Tuning a minibinder against a hemerythrin domain protein

The target was a hemerythrin HHE cation binding domain-containing protein from Sediminibacterium, possibly a single domain of it. All structures and binding outcomes described here came from computation, not measurement.

Target sequence: MKRHIALQPLSREHHSGLLLAQLLRNDMPNYKGMPADTAGKIVYAKAYFQQTLLSHFEKEERIYEQCSGLTKELDTLLTEILAEHEALKQVFTQLDSVTTREDQLNEIGILLNDHIRKEEKQLFPMLEQYCDEALFEKFRLLL

Starting design: QHFEGPLSARQMLILILEEFEEARRARGVSVDDAEALVRLANEATAAVYARYPPRFDYDDYDVN

Computed backbone of the complex, before any changes:
């Protein structure tokens, strides 16, 4: 399936987000050059959040705002996605090098992985179905 | 690594991780420098996309 060109920049960022999600999970291999211990993973996750993930969410939220009211089905999914953005912002903000446990990192990794997949497998196809080209051109300007 | 045809998300991540480690070693970036590692991961992603224009198979988004 081919992604609409206006959404491709977000899909590209989803690959680096998926890297972080895999790093945080405890059922995935460690990667050469990436942190392998809990403390190092926390520092990496906090850096990724500040450098990339916050801005990624802001871009998505700008375009999702433009989709409000197109259909009831889309509005329901967008409500779920936006709630997931707030939950993710909270858990990343609360990361602490002393108190955060490995199992909490694993839960964050699963949450981020599932969120990215929901956007790519459910939300973006629905945007491609219901948004017209004029709206997609507006997305290009907002990203 | 050399892949032919459309690439899955898993194949893309494999290529990104290879690009990342090669660049990290070449530049002498420490695994303890989290801010630099984040930048390198994003740069590796962009480099792989430039080499292999995306062929998105979002059913295969896990890297096992």
């Amino acid at each position: 399936m081919k992604r609409h060109i206006a959404l491709q920049p977000l899909s590209r960022e989803h690959h680096s987000g998926l890297l972080l999600a895999q790093l945080l999970r405890n059922d995935m291999p460690n990667y050469k050059g990436m942190p392998a211990d809990t403390a190092g993973k926390i520092v990496y996750a906090k850096a990724y959040f500040q450098q990339t993930l916050l801005s990624h969410f802001e871009k998505e939220e700008r375009i999702y705002e433009q989709c409000s009211g197109l259909t009831k089905e889309l509005d329901t999914l967008l409500t779920e996605i936006l709630a997931e953005h707030e939950a993710l912002k909270q858990v990343f903000t609360q990361l602490d090098s002393v108190t955060t446990r490995e199992d909490q990192l694993n839960e964050i990794g699963i949450l981020l992985n599932d969120h990215i997949r929901k956007e790519e497998k459910q939300l973006f196809p629905m945007l491609e179905q219901y948004c017209d080209e004029a709206l997609f051109e507006k997305f290009r300007l907002l990203l | 690594q050399h892949f032919e045809g459309p690439l899955s998300a898993r194949q893309m991540l494999i290529l990104i991780l290879e690009e990342f480690e090669e660049a990290r070693r070449a530049r002498g970036v420490s695994v303890d420098d989290a801010e630099a590692l984040v930048r390198l991961a994003n740069e590796a992603t962009a480099a792989v996309y430039a080499r292999y224009p995306p062929r998105f198979d979002y059913d295969d988004y896990d890297v096992n």

The 64-residue binder lay against the target with two helices and a C-terminal tail. On the first helix, L13, I16 and L17 covered the target's H15, L19 and Y31, while F20, E21 and R24 met the target loop from K32 to M34, as did V31 between the helices. On the second helix, A34, L37 and V38 packed around target Y44, N42 hydrogen-bonded to target S16 and T52, and Y49 rested on target R12 and H15. In the tail, F56, Y58 and Y61 added aromatic contacts, and D59 formed a salt bridge with target K121.

Mutations refer to binder positions. Each mutant was built on, and compared with, the best design so far, called the template.

Mutant 1. L17W+N42S ranked worse than the starting design. Tryptophan kept the leucine's contacts with target L19 and Y31 and also reached M34. Serine, shorter than asparagine, lost the hydrogen bonds to target S16 and T52, and the tail's salt bridge disappeared. The lost polar contacts may have outweighed the extra packing.

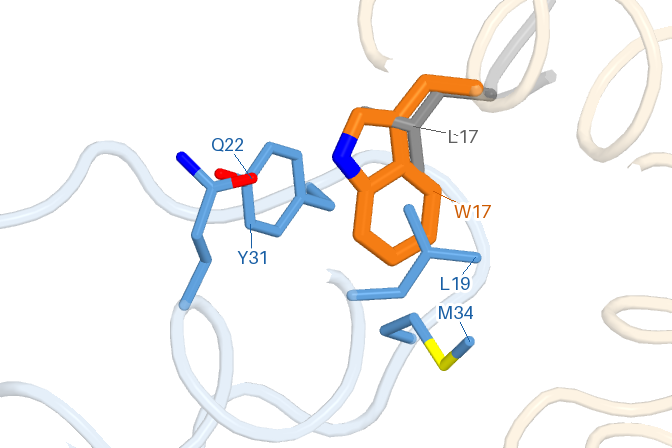
L17W beside target L19, Q22, Y31 and M34, with the old side chain in gray, the new one in orange and target residues in blue. Only one of the repeated predictions is pictured each time, with dashes for its possible hydrogen bonds; the discussion ignores those that don't recur across predictions.

Mutant 2. With A9S+Q11N+E35V, predicted affinity fell. Positions 9 and 11 had little or no contact with the target before or after. E35 had hydrogen-bonded to target Q51 through the backbone, whereas valine only grazed target A47 and Q51. Valine's branching suits helices poorly and may have shifted that backbone. The D59 salt bridge was also lost.

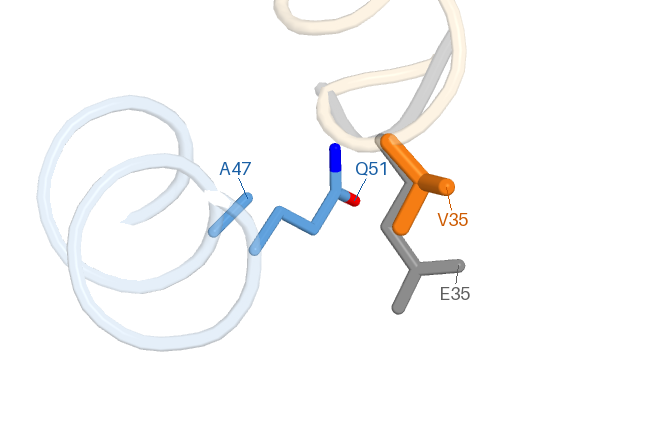
E35V with target A47 and Q51.

Mutant 3. F20Y+V38I+D59F ranked far worse, and no reliable complex could be modelled. F20 had lain on target G33 and M34, and V38 among target Y44, A47, Y48 and Q51. Enlarging either could have crowded a close fit, while phenylalanine at 59 removed the charge that paired with target K121.

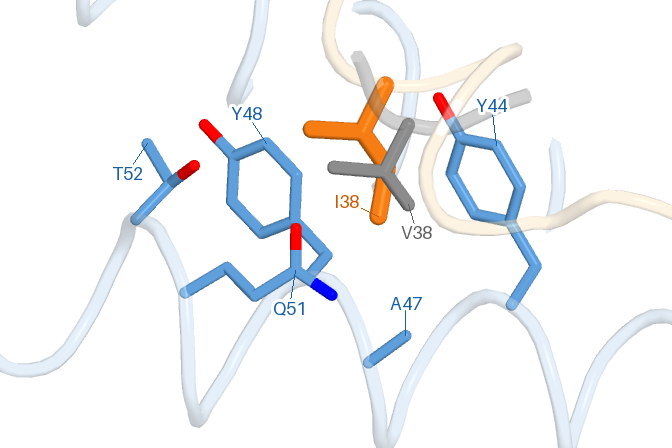
V38I among target Y44, A47, Y48, Q51 and T52.

Mutant 4. E35D+Y61F left predicted binding about the same, so the template was retained. Aspartate kept the backbone hydrogen bond to target Q51 and bonded to it through the side chain too. Phenylalanine stayed on target L18 but exchanged R117 for H15. Either both conservative mutations were tolerated or their effects cancelled.

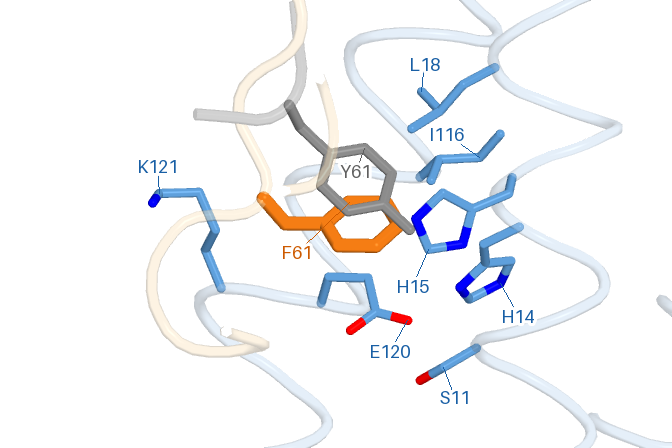
Y61F near target H15, L18, E120 and K121.

Mutant 5. R39N+A41I was predicted to improve binding. Arginine had only brushed target Q51, but asparagine hydrogen-bonded to it, a natural pairing of two amides. Isoleucine packed against target S16, L19 and M34, where alanine had made little contact, although N42 lost its bond to S16. Either mutation could have supplied the gain, and both entered the new template.

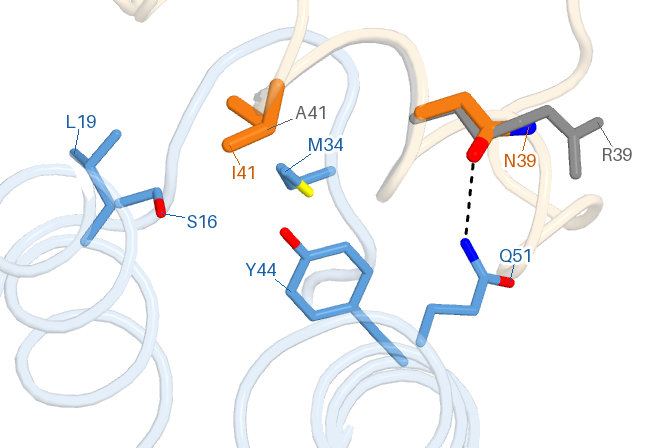
A41I and R39N with target S16, L19, M34, Y44 and Q51.

Mutant 6. E21R+E35A+Y61M was a poorer predicted binder. Arginine still lay against target K32, but now set like charges together. Alanine kept the backbone bond to target Q51 while losing the packing that glutamate made there in this template. Methionine left target L18 and R117 for E120. Each was a plausible cost.

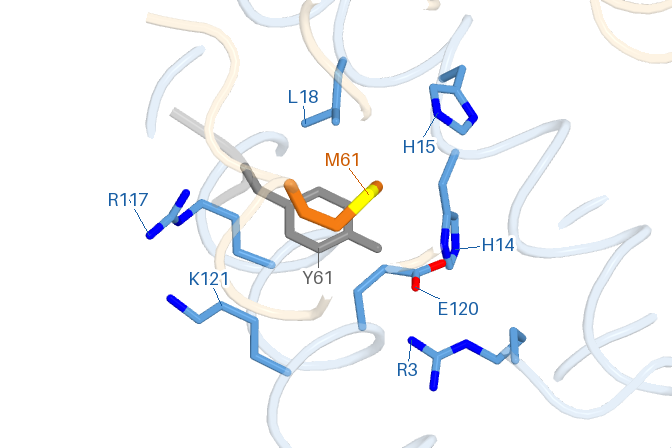
Y61M near target L18, R117, E120 and K121.

Mutant 7. F20W+Y58F was predicted to impair binding severely. Tryptophan occupied the same patch on target G33 and M34, while I41 lost touch with M34. Phenylalanine at 58 actually gained contacts, extending from target E120 to H14, H15 and L18 and forming a backbone bond to R117. The contacts did not explain so large a fall.

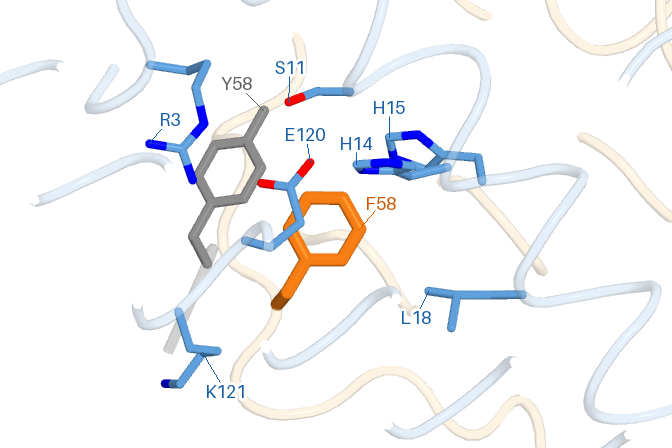
Y58F among target H14, H15, L18 and E120.

Mutant 8. Predicted affinity dropped with L17M+Y49M+N64V. Methionine at 17 preserved the contacts with target L19 and Y31, and valine at the C-terminus picked up target Q22. Methionine at 49 packed on target R12 and H15 but lacked the hydrogen bond that tyrosine made to Q8 in this template. Replacing an aromatic ring with a flexible chain may have hurt.

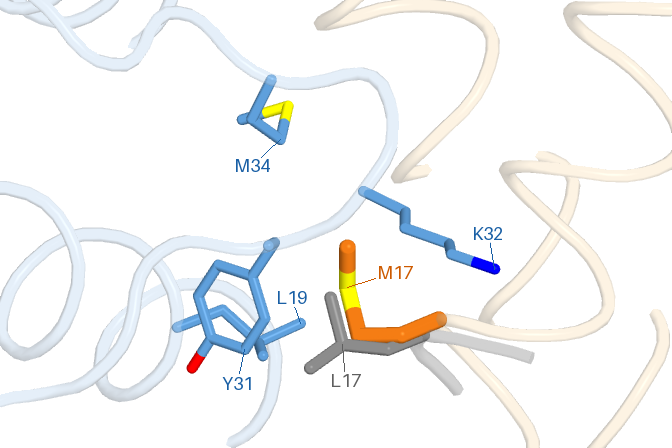
L17M with target L19, Y31, K32 and M34.

Mutant 9. A34P+L37I ranked far below the template. Proline kept contact with target V43 but lost Y44, on which isoleucine packed as leucine had. These changes seemed small for the outcome. Proline restricts the backbone and isoleucine branches close to it, so the pair may have strained the start of the second helix.

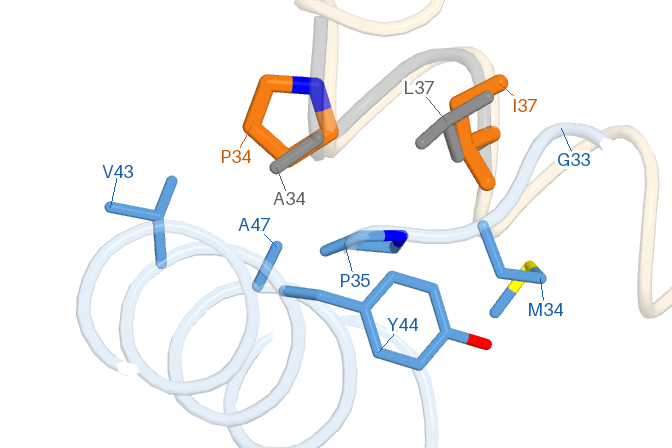
L37I and A34P near target P35, V43 and Y44.

Mutant 10. V31K+E35Q+D59E was a much poorer predicted binder, with no trustworthy placement on the target. Lysine put a long, charged side chain where valine had sat against target G33. Glutamine removed the charge beside target Q51, and glutamate lengthened a residue that only skimmed target K121 in this template. Lysine was the most drastic change, but its effect was not isolated.

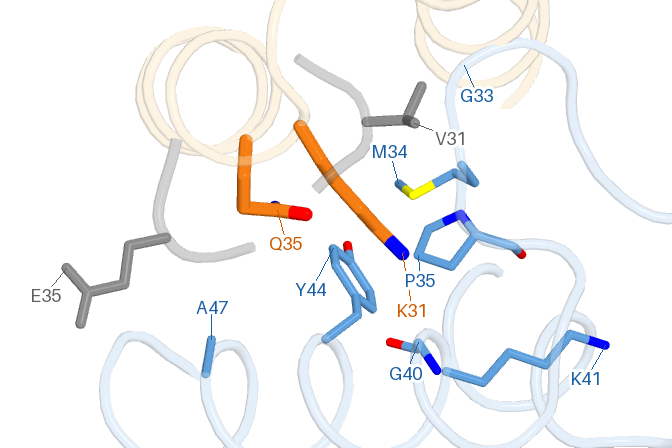
V31K and E35Q laid onto the template's pose, near target G33, P35, Y44 and A47.

Mutant 11. N42K+D59Y was predicted to impair binding. Lysine preserved the hydrogen bond to target T52, though holding a long, flexible side chain in place can be costly. Tyrosine made no lasting contact where aspartate had been near target K121, and neighbouring Y61 moved from target R117 to H15. Losing an acid beside these basic residues may have contributed.

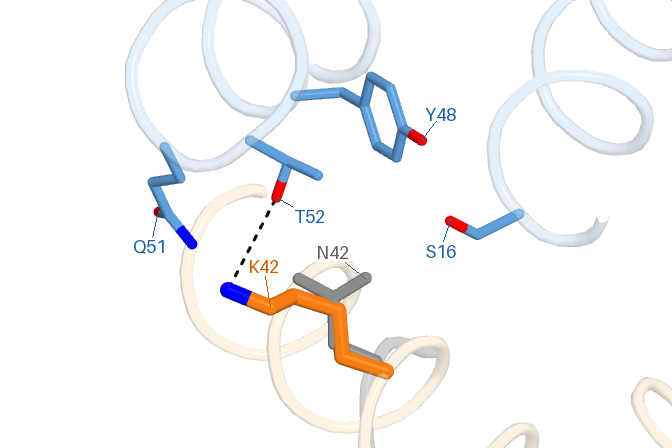
N42K with target S16, Y48, Q51 and T52.

Mutant 12. Predicted affinity rose with V31S+I41A+Y49W. Serine replaced valine's packing with a hydrogen bond to the backbone of target G33. Tryptophan spread over target Q8, S11, R12 and H15 and hydrogen-bonded to H15, covering more of that helix than tyrosine had. Restoring alanine at 41 gave up packing, but N42 regained its bond to target S16, suggesting that isoleucine had been a trade-off. Credit could not be divided among the three. This mutant, still carrying N39, became the template.

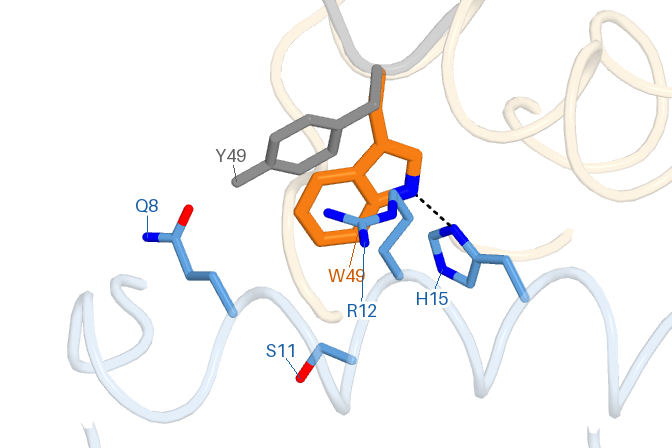
Y49W against target Q8, S11, R12 and H15.

Mutant 13. M12Y+A34L ranked far worse and yielded no dependable binding pose. M12 had packed on target H15, and A34 on target V43. Both replacements added bulk, and leucine may not have fitted where a methyl group already reached the target helix.

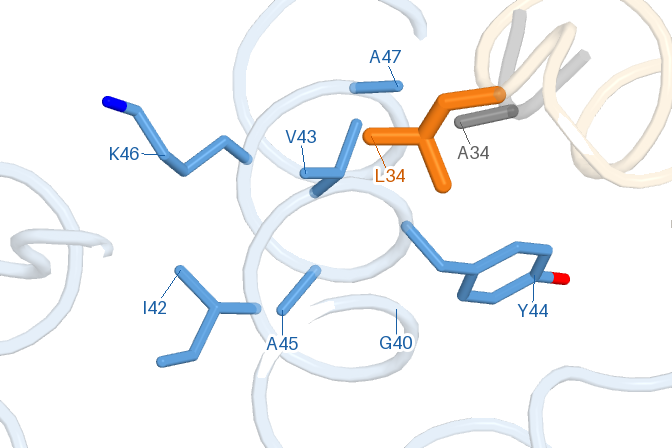
A34L laid onto the template's pose, near target G40, V43, Y44 and A47.

Mutant 14. With R24K+V38F+N64Y, predicted affinity fell steeply, and the binder could not be placed with confidence. R24 had rested on target G33, and N64 had only loose contact with target D27 to P29. V38, however, was hemmed in by target Y44, A47, Y48 and Q51. As with V38I, crowding was a reasonable suspect, though neither mutation was tested alone.

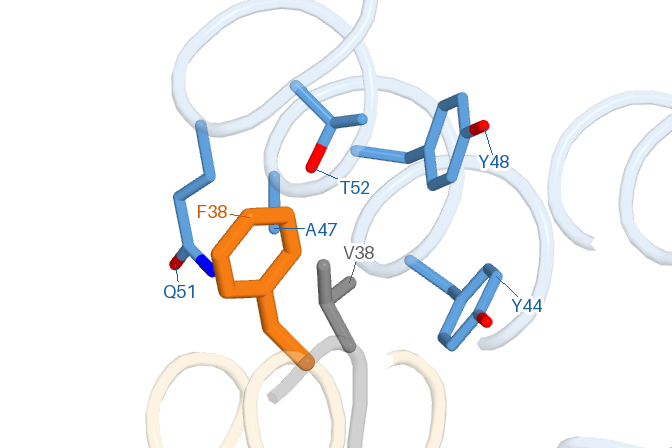
V38F laid onto the template's pose, among target Y44, A47, Y48, Q51 and T52.

Mutant 15. E21N+T45Y+D62Q was predicted to impair binding greatly, leaving no credible pose. Asparagine removed the acid beside target K32, and tyrosine put a large ring where threonine had met target R12. In this template D62 hydrogen-bonded to target Q22, packed on M28 and formed a salt bridge with R25, which neutral glutamine could not reproduce.

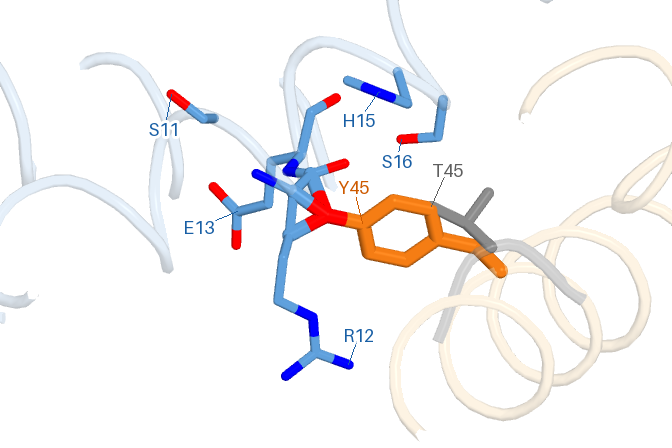
T45Y near target S11, R12, H15 and S16.

Mutant 16. A34L+L37F+D59V was a far poorer predicted binder, and its position on the target was unresolved. Leucine again enlarged the residue facing target V43, and phenylalanine added bulk where L37 had fitted against target P35 and Y44. Valine removed the charge behind this template's salt bridges to target R117 and K121. Both crowding and lost attraction may have played a part.

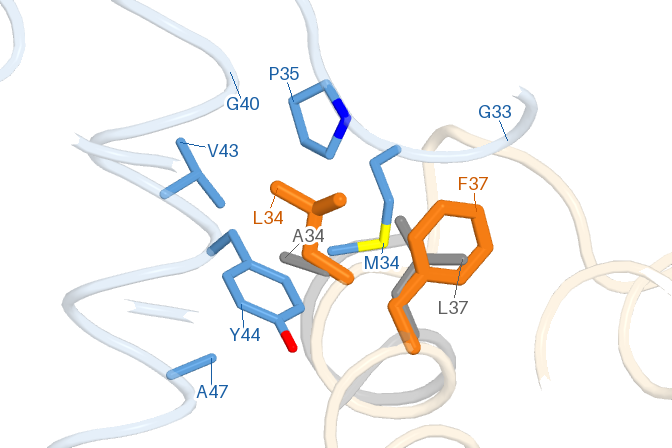
L37F and A34L near target P35, V43 and Y44.

Mutant 17. M12Q+I16Y+F20L ranked much worse. Glutamine and tyrosine both formed new hydrogen bonds to target H15, but W49 lost its own, and L13 no longer packed there. Leucine at 20 kept target M34 but lost G33, and the bond from S31 to that glycine vanished. The new contacts appeared to displace useful ones.

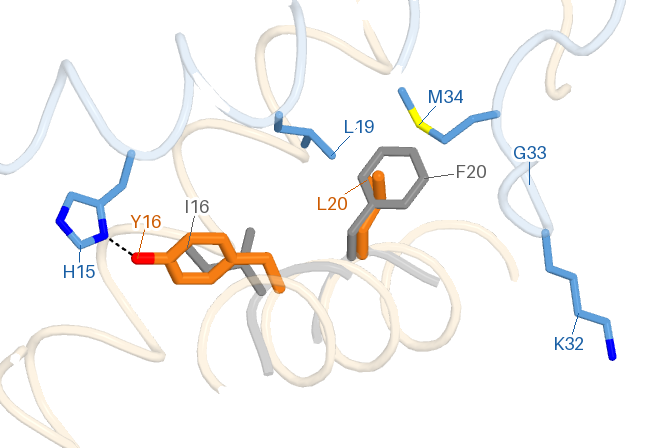
F20L and I16Y with target H15, L19, G33 and M34.

The best design overall was mutant 12, which differed from the start by V31S+R39N+Y49W. It ranked far better than the starting design, and its interface was modelled with confidence.

Final design: QHFEGPLSARQMLILILEEFEEARRARGVSSDDAEALVNLANEATAAVWARYPPRFDYDDYDVN

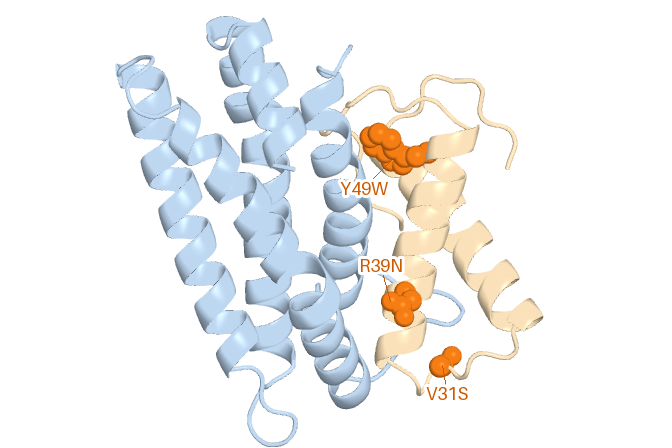
The final complex, with the target in pale blue, the binder in pale orange and the side chains that differ from the start as orange spheres.

Because mutations always came in groups, the preferences of single positions remained inferences. The predictions favored a closely fitting nonpolar core: binder L13 and L17 over target L19, F20 on target G33 and M34, and A34, L37 and V38 along the target helix bearing Y44. They also favored a broad aromatic side chain, tryptophan, at 49 against target Q8 to H15.

Around that core, the predictions favored short hydrogen-bonding side chains: serine at 31 for the target G33 backbone, and asparagine at 39 for target Q51 and at 42 for target S16 and T52. Position 35 appeared to accept either acid. The favored tail combined aromatic residues at 56, 58 and 61 with aspartates at 59 and 62, which paired with target R117 and K121, and with R25, respectively.

The changes to avoid, by these predictions, were added bulk at 34 or 38, replacement of F20 or L37, loss of the tail's aspartates, and new contacts with target H15 at the expense of existing ones.